# Fitting a nanobody to the helical surface of FliT

A helical surface that mixes charged and nonpolar side chains poses a problem of balance. A binder gains by covering leucines and valines, but in doing so it can strip water from nearby acids and bases, which then need new partners. The site on the flagellar protein FliT from Bacillaceae was a surface of this kind.

Target sequence: MVIRTFHDLTVELLAVLENHTITERDDKIERITKLIDQRDGLLSRIKPPFTAEEQQLGRAALLLNQKVDHLLKLQKQEIKRDIQEINKKKRSSNKYTNPYESLSVDGVFYDKRN

Starting nanobody (VHH, 124 residues): QVKLEESGGGSVQTGGSLRLTCAASGRTFSLYIMGWFRQAPGKEREFVSGIGWSGVITGYADSVKGRFTISRDNAKNTVDLQMNSLKPEDTAIYYCAATDDPENWGSPSSVDYWGQGTQVTVSS

Here is the predicted structure of the unmutated complex.
């Protein structure tokens, strides 16, 4: 169930953002970027109609994502800059080799500006 | 490359306990979902347990729920499987596994790296 995977990835992303014991900044940024990319890859498959279980998981994921967005903003421009540098490397490859990736769907409950 | 080495296998009586440890080499350990699979003689390799990147999300095969506990330590690059209340049907070679596929991490075909395996034998 794609919504279950999206929810679980959101739980993992929040756990990484809240974890104060990660000592290597590059490892933290790479993990955050990977989790965001994997969530983005699911968005086009999350479509109504939803079952009751899917609605419950979707609501939980949206609440968790509010915390994710808040922590990304608080952990400042430095973390966002590092994520953008990693994504720039990936997008540069995609821009030159796969123009359809630039048409990726805009996730309603996921902000791609991160 | 990720290299995985299992330890802690051995022989125990029914009802006993063993703790398996998987040591991973490299800083890329924290980028993988980790898990344990097992293969009994004449059977296919089957999912036992898995654990997400942060250690918060876990999964277990129905046959081991309540008896086995998976944990990971990203500072030590280890994954442990605590096996309690062991039964003869738990006898198998246990393999550590690493995957980056969050949808199919219970499938052997999604696994990117395997350990060499460690034997667990549970006698009657």
């Amino acid at each position: 169930m794609v919504i279950r995977t999206f929810h679980d990835l959101t739980v993992e992303l929040l756990a990484v953002l809240e974890n104060h014991t990660i000592t290597e900044r590059d490892d933290k940024i790479e993990r955050i970027t990977k989790l965001i990319d994997q969530r983005d890859g699911l968005l086009s498959r999350i479509k109504p109609p939803f079952t009751a279980e899917e609605q419950q998981l979707g609501r939980a994921a949206l609440l968790l994502n509010q915390k994710v967005d808040h922590l990304l903003k608080l952990q400042k421009q430095e973390i966002k800059r590092d994520i953008q540098e990693i994504n720039k490397k990936k997008r540069s490859s995609n821009k030159y080799t796969n123009p359809y990736e630039s048409l990726s769907v805009d996730g309603v409950f996921y902000d791609k500006r991160n | 490359q990720v290299k995985l080495e299992e330890s802690g296998g051995g022989s125990v009586q029914t009802g006993g306990s063993l703790r398996l440890t998987c040591a991973a080499s490299g800083r890329t350990f924290s980028l993988y979902i980790m898990g344990w699979f097992r293969q009994a003689p004449g059977k296919e390799r089957e999912f036992v347990s898995g654990i997400g990147w942060s250690g918060v999300i876990t999964g277990y095969a129905d046959s081991v729920k309540g008896r086995f506990t998976i944990s990971r330590d990203n500072a030590k690059n280890t994954v442990d499987l605590q096996m309690n209340s062991l039964k003869p049907e738990d006898t198998a070679i246990y393999y550590c596994a690493a995957t980056d596929d969050p949808e199919n991490w219970g499938s052997p075909s999604s696994v990117d790296y395997w350990g060499q395996g460690t034997q667990v034998t549970v006698s009657s």

Numbering runs sequentially along each chain and follows no antibody scheme. All structures and changes in binding were predicted by computer, and none was measured at the bench.

All three binding loops touched the target at the start. CDR1 lay against target D27, E30, R31 and K34, CDR2 gathered around target E12, and CDR3 reached target T5, L9, K34, Q38 and R45. Each step introduced mutations into the template, meaning the best design so far, and was judged against it.

## Step 1: L31R and G52R

With L31R in CDR1 and G52R in CDR2, the nanobody was predicted to bind far worse. Binder L31 had packed against target E30 and R31 and made a backbone hydrogen bond to K34, while binder G52 had grazed target E12. The variant could not be placed reliably. Charge repulsion at position 31 and crowding at 52 were both plausible causes, and neither mutation was kept.

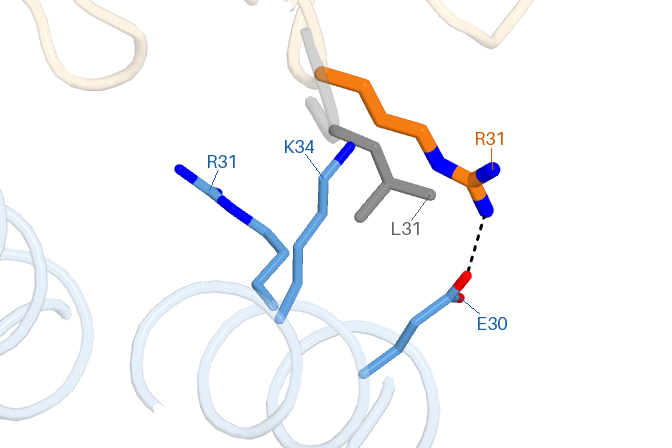
L31R near target E30, R31 and K34, with the old side chain in gray, the new one in orange and target residues in blue. Only one of the repeated predictions is pictured each time, with dashes for its possible hydrogen bonds; the description keeps to bonds found in a majority of the models.

## Step 2: I57F and P102N

Pairing I57F in CDR2 with P102N in CDR3 was computed to be strongly unfavorable. Binder I57 had covered target D8, V11 and E12, and binder P102 had rested on target T5, L9 and Q38. No dependable binding geometry remained. A bulky ring and a polar amide may each have disturbed this packing, and both were discarded.

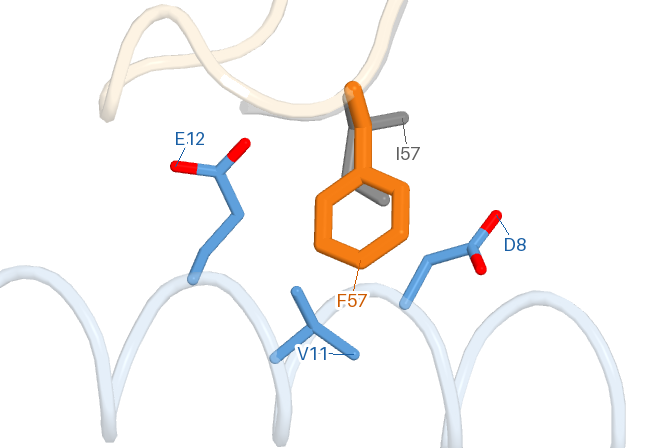
I57F, laid onto the template's pose, beside target D8, V11 and E12.

## Step 3: R27E

Predicted affinity was lower after R27E in CDR1. The binder's arginine had formed a salt bridge with target D27, so glutamate probably replaced attraction with repulsion, although the variant's pose was too uncertain to show it. The starting design remained the template.

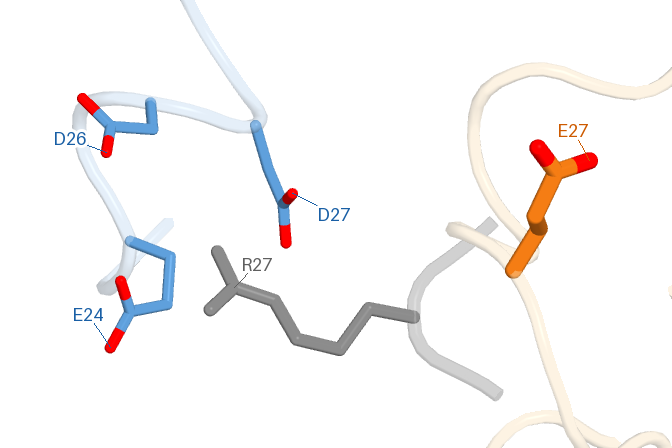
R27E, superimposed on the template's pose, with target E24, D26 and D27.

## Step 4: G52Q

The G52Q variant was predicted to bind far better and became the template. Where glycine had only brushed target E12, glutamine packed against it. Backbone hydrogen bonds were lost from binder L31 to target K34 and from binder W53 and I57 to target E12. The added packing may have helped, but the contacts did not readily explain so large a gain.

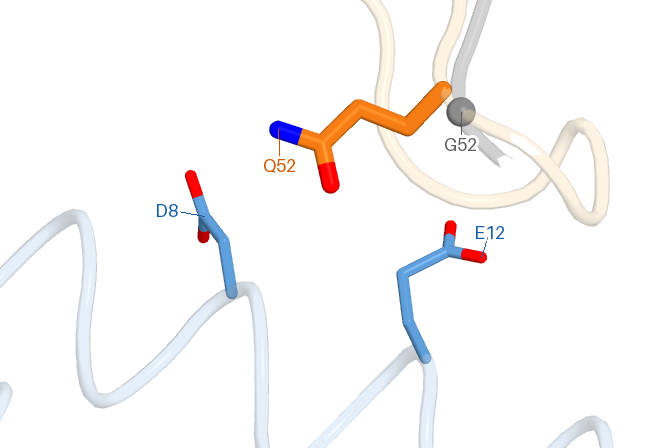
G52Q beside target D8 and E12.

## Step 5: Q52S, I57V and G106P

Together, Q52S, I57V and G106P gave a much lower predicted affinity and were dropped. Binder Q52 and I57 had both leaned on target E12, whereas G106 in CDR3 had no stable target contact. The new complex was poorly defined, so lost packing from the shorter side chains could not be separated from any backbone strain caused by proline.

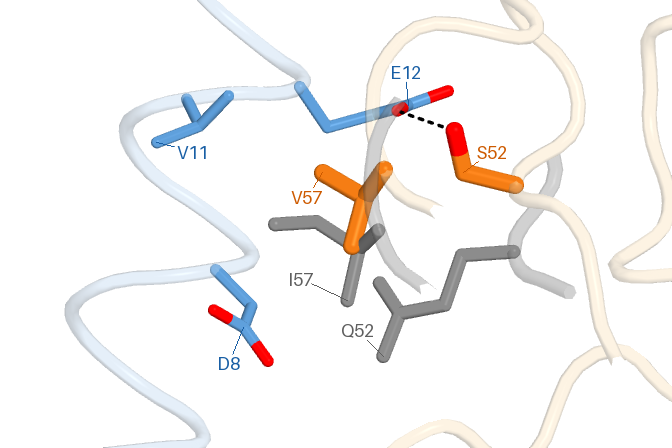
I57V and Q52S with target D8, V11 and E12.

## Step 6: S30H and W53I

The combination of S30H in CDR1 and W53I in CDR2 was computed to be favorable. Binder S30 had scarcely reached target R31, but histidine packed against D27, E30 and R31 and hydrogen-bonded to E30. Its ring offers both a flat surface and a hydrogen-bond donor, which may have suited this charged patch.

Binder I53 gave up tryptophan's packing on target L9, E12 and L35 for packing on R31 and a backbone hydrogen bond to E12. Binder G55 and V56 also gained backbone bonds to that glutamate, and binder S54 packed against it. The smaller residue perhaps let the loop settle, but neither mutation was tested alone. Both entered the template.

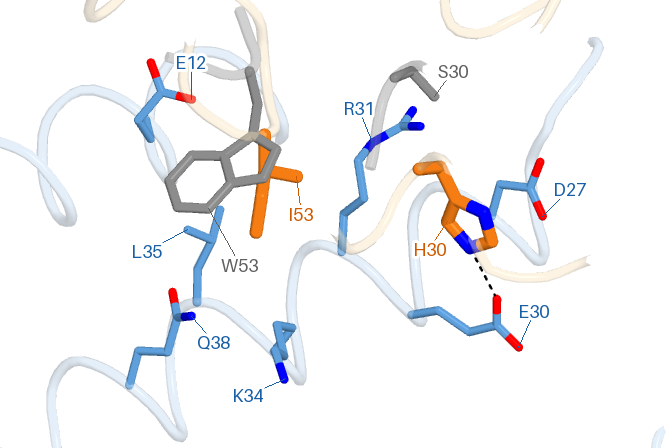
W53I and S30H among target E12, D27, E30, R31, K34, L35 and Q38.

## Step 7: G55V

G55V in CDR2 lowered predicted affinity sharply. Binder G55 had made a backbone hydrogen bond to target E12, and with valine no convincing pose emerged. Glycine can adopt backbone angles that are costly for other residues, and the loop may have depended on that freedom. The template kept its glycine.

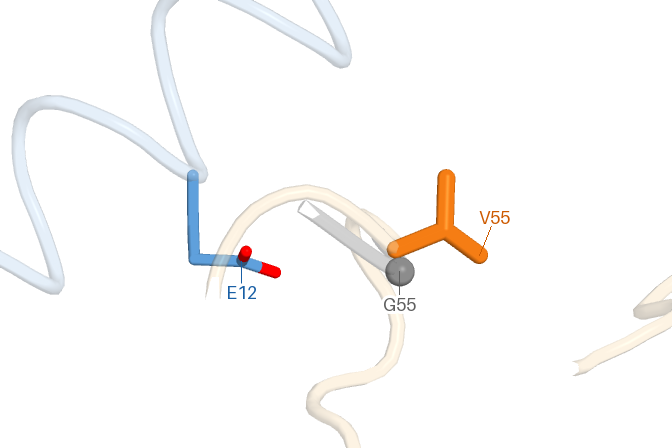
G55V, laid onto the template's pose, next to target E12.

## Step 8: L31F, I53L and S54I

A variant carrying L31F, I53L and S54I was predicted to bind much worse and was set aside. Binder L31 and I53 had both contacted target R31, and binder S54 had held target E12 through packing and hydrogen bonds. Larger or differently branched side chains may have crowded these spots, but without a trustworthy pose the cause stayed open.

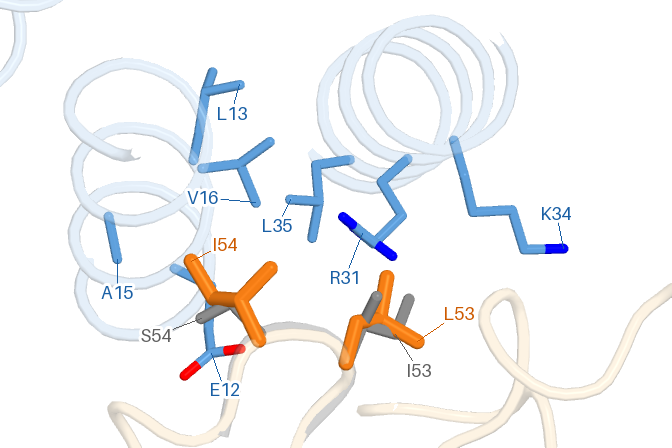
S54I and I53L, overlaid on the template's pose, with target E12, L13, A15, V16, R31, K34 and L35.

## Step 9: P102V

P102V left predicted affinity essentially unchanged. Valine covered target T5, L9 and Q38 as proline had, suggesting that a compact nonpolar side chain sufficed. Elsewhere, binder R27 gained a salt bridge to target D27, and binder L31 and I53 gained packing on target K34 and L35, respectively. Against this, binder G55 lost its backbone bond to target E12 and binder E103 its packing on target T5. Proline stayed in the template.

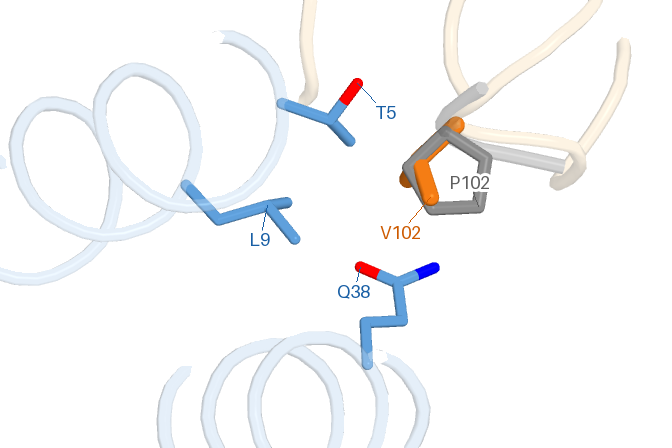
P102V against target T5, L9 and Q38.

## Step 10: V56I, I57F and D100Y

Introducing V56I, I57F and D100Y was computed to be highly unfavorable. Binder V56 and I57 had packed against target V11 and bonded to E12 through their backbones. In CDR3, D100 had formed a salt bridge with target K34 and a backbone bond to Q38. Added bulk or the loss of charge could explain why the variant had no settled pose. The template was unchanged.

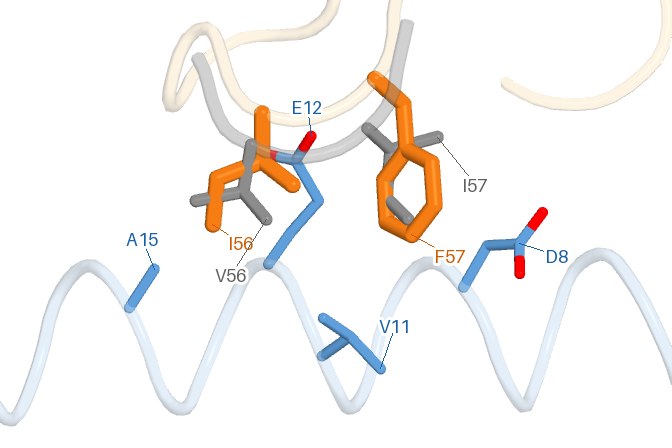
I57F and V56I near target D8, V11, E12 and A15.

## Step 11: Q52G, S54A and G106D

Predicted affinity was higher with Q52G, S54A and G106D, and all three were carried forward. Binder G52 again only grazed target E12. Binder A54 lost serine's side-chain hydrogen bond to that glutamate but kept the backbone bond and packing, while binder G55 lost its backbone bond. Binder D106 made no lasting target contact.

These contacts did not explain the gain, and no single mutation could take the credit. Glutamine at 52, so helpful in step 4, was evidently dispensable in this new setting.

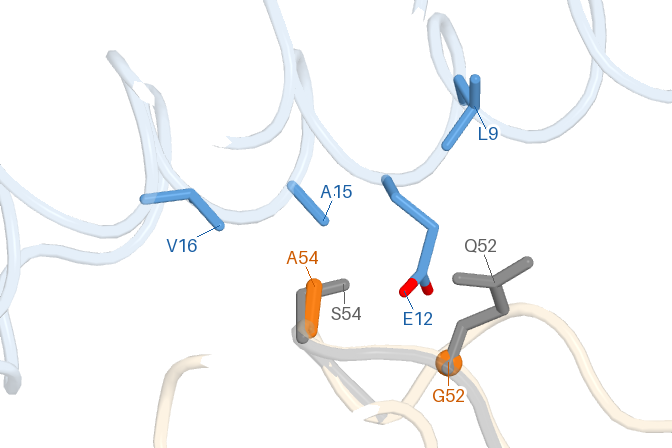
S54A and Q52G with target L9, E12, A15 and V16.

## Step 12: A54R and I57L

After A54R and I57L, the design was predicted to bind far worse. Both original residues had packed against target E12 and bonded to it through the backbone, and the variant could not be positioned with confidence. Although arginine complements glutamate in charge, its length or leucine's different branching may have disrupted the loop's fit. Neither was retained.

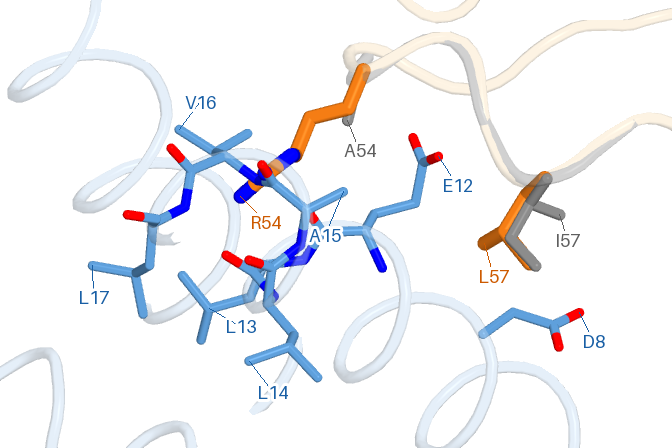
A54R and I57L, laid onto the template's pose, with target D8, E12, L13, L14, A15, V16 and L17.

## Step 13: L31N

On its own, L31N was computed to be unfavorable. Leucine had packed against target E30 and R31, whereas asparagine only skimmed them and K34. Binder H30 also lost its packing on target E30. Long charged side chains have nonpolar stems, which leucine probably covered better than a short amide could. Leucine was kept.

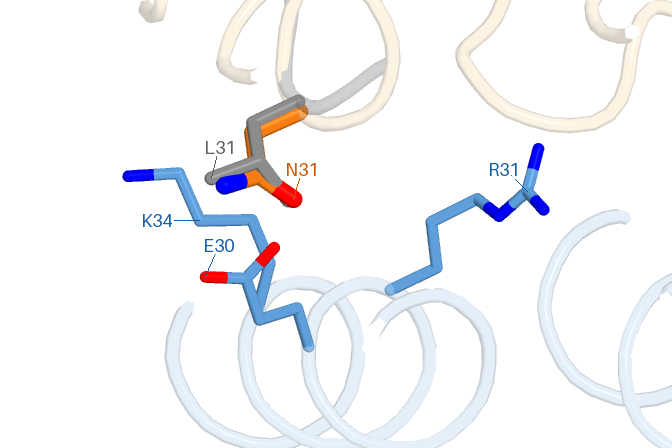
L31N beside target E30, R31 and K34.

## Step 14: A54Y

The A54Y variant had lower predicted affinity. Tyrosine preserved the backbone bond to target E12, packed against A15, V16, N19 and R31, and hydrogen-bonded to N19. Binder G55 regained its backbone bond to target E12, but binder L31 lost its packing on target R31. The ring may have interfered with CDR1's fit despite its wider reach, and alanine stayed.

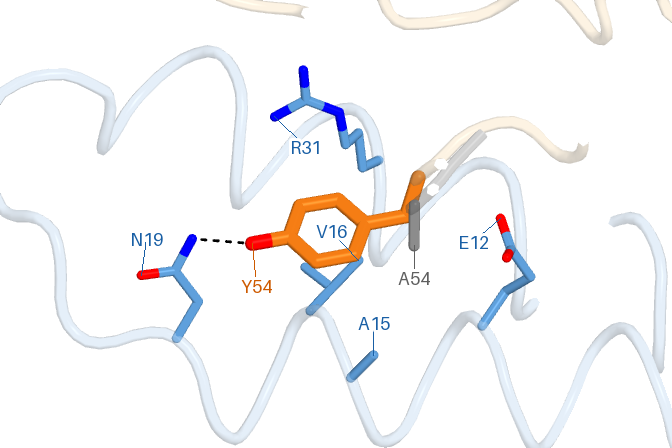
A54Y among target E12, A15, V16, N19 and R31.

## Step 15: R27M, L31I and G52S

With R27M, L31I and G52S, the nanobody was predicted to bind worse. Binder R27 had formed salt bridges with target D27 and E30, while methionine found no steady partner. Binder I31 kept leucine's contacts and added target K34. Binder S52 hydrogen-bonded to target E12 and, along with binder V56, packed against it, but binder I57 lost its backbone bond there and its packing on target V11.

A cost from removing the positive charge would agree with step 3, though this step did not isolate it. The template stood.

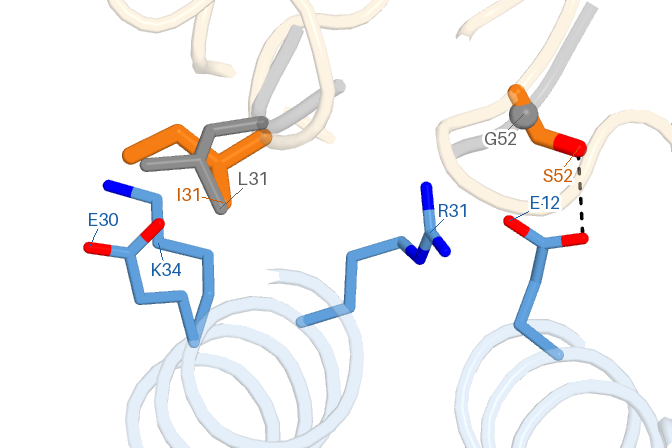
L31I and G52S with target E12, E30, R31 and K34.

## Step 16: G55R

G55R was computed to be strongly unfavorable and was rejected. Glycine had only lightly touched target E12 in this template, and arginine merely brushed E12 and N19 without forming a salt bridge. The contacts explained little, but the similar outcome with valine suggested that the loop's shape needed glycine.

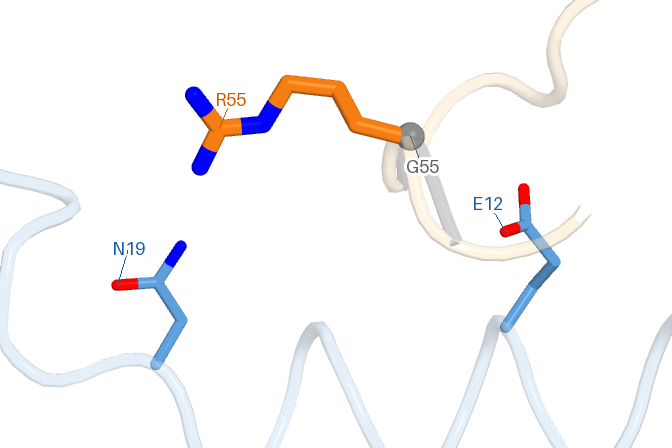
G55R near target E12 and N19.

## Step 17: I57V

With I57V alone, predicted affinity stayed about level. Valine preserved the packing on target D8, V11 and E12 and the backbone bond to E12, so isoleucine's extra carbon seemed to add little. This made I57V a less likely sole cause of the loss in step 5, although the template had changed since. Isoleucine was retained.

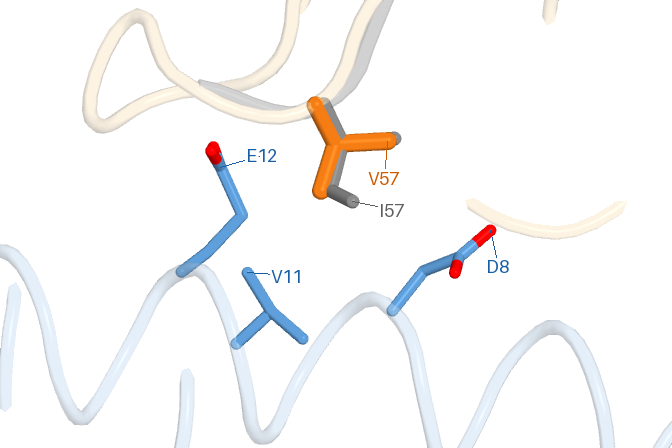
I57V against target D8, V11 and E12.

## The design with S30H, W53I, S54A and G106D

The template from step 11 was the best overall. It was predicted to bind far better than the starting nanobody, and its interface was modelled with confidence.

Final sequence: QVKLEESGGGSVQTGGSLRLTCAASGRTFHLYIMGWFRQAPGKEREFVSGIGIAGVITGYADSVKGRFTISRDNAKNTVDLQMNSLKPEDTAIYYCAATDDPENWDSPSSVDYWGQGTQVTVSS

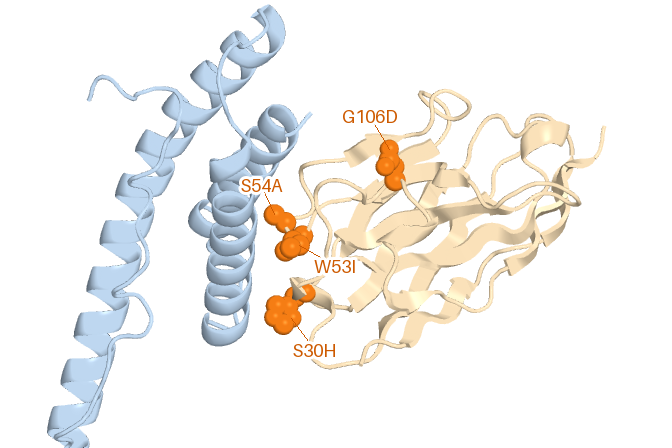
The whole final complex, with the target in pale blue, the binder in pale orange and side chains that differ from the start as orange spheres.

## What this target wants from a binder

The predictions favored a compact CDR2 that held target E12 through the backbone of binder positions 53, 54, 56 and 57. This went with isoleucine at 53, a small residue at 54, glycine at 55, and isoleucine or valine at 57. The value of glutamine at 52 appeared to depend on the rest of the sequence.

In CDR1, they favored arginine at 27 facing target D27 and E30, and leucine at 31 against target E30 and R31. Histidine at 30 fitted the same patch, though it was only introduced together with W53I. In CDR3, binder D100 and E103 paired with target K34 and R45, respectively, though neither acid was tested alone. Proline or valine served at 102.

The predictions argued against replacing binder G55, reversing the charge at 27, placing a short polar residue at 31 or adding bulk at 54. Phenylalanine and leucine at 57 were also suspect, but appeared only in combinations. Extra contacts did not reliably raise predicted affinity, so a larger side chain is best judged by its effect on the whole interface.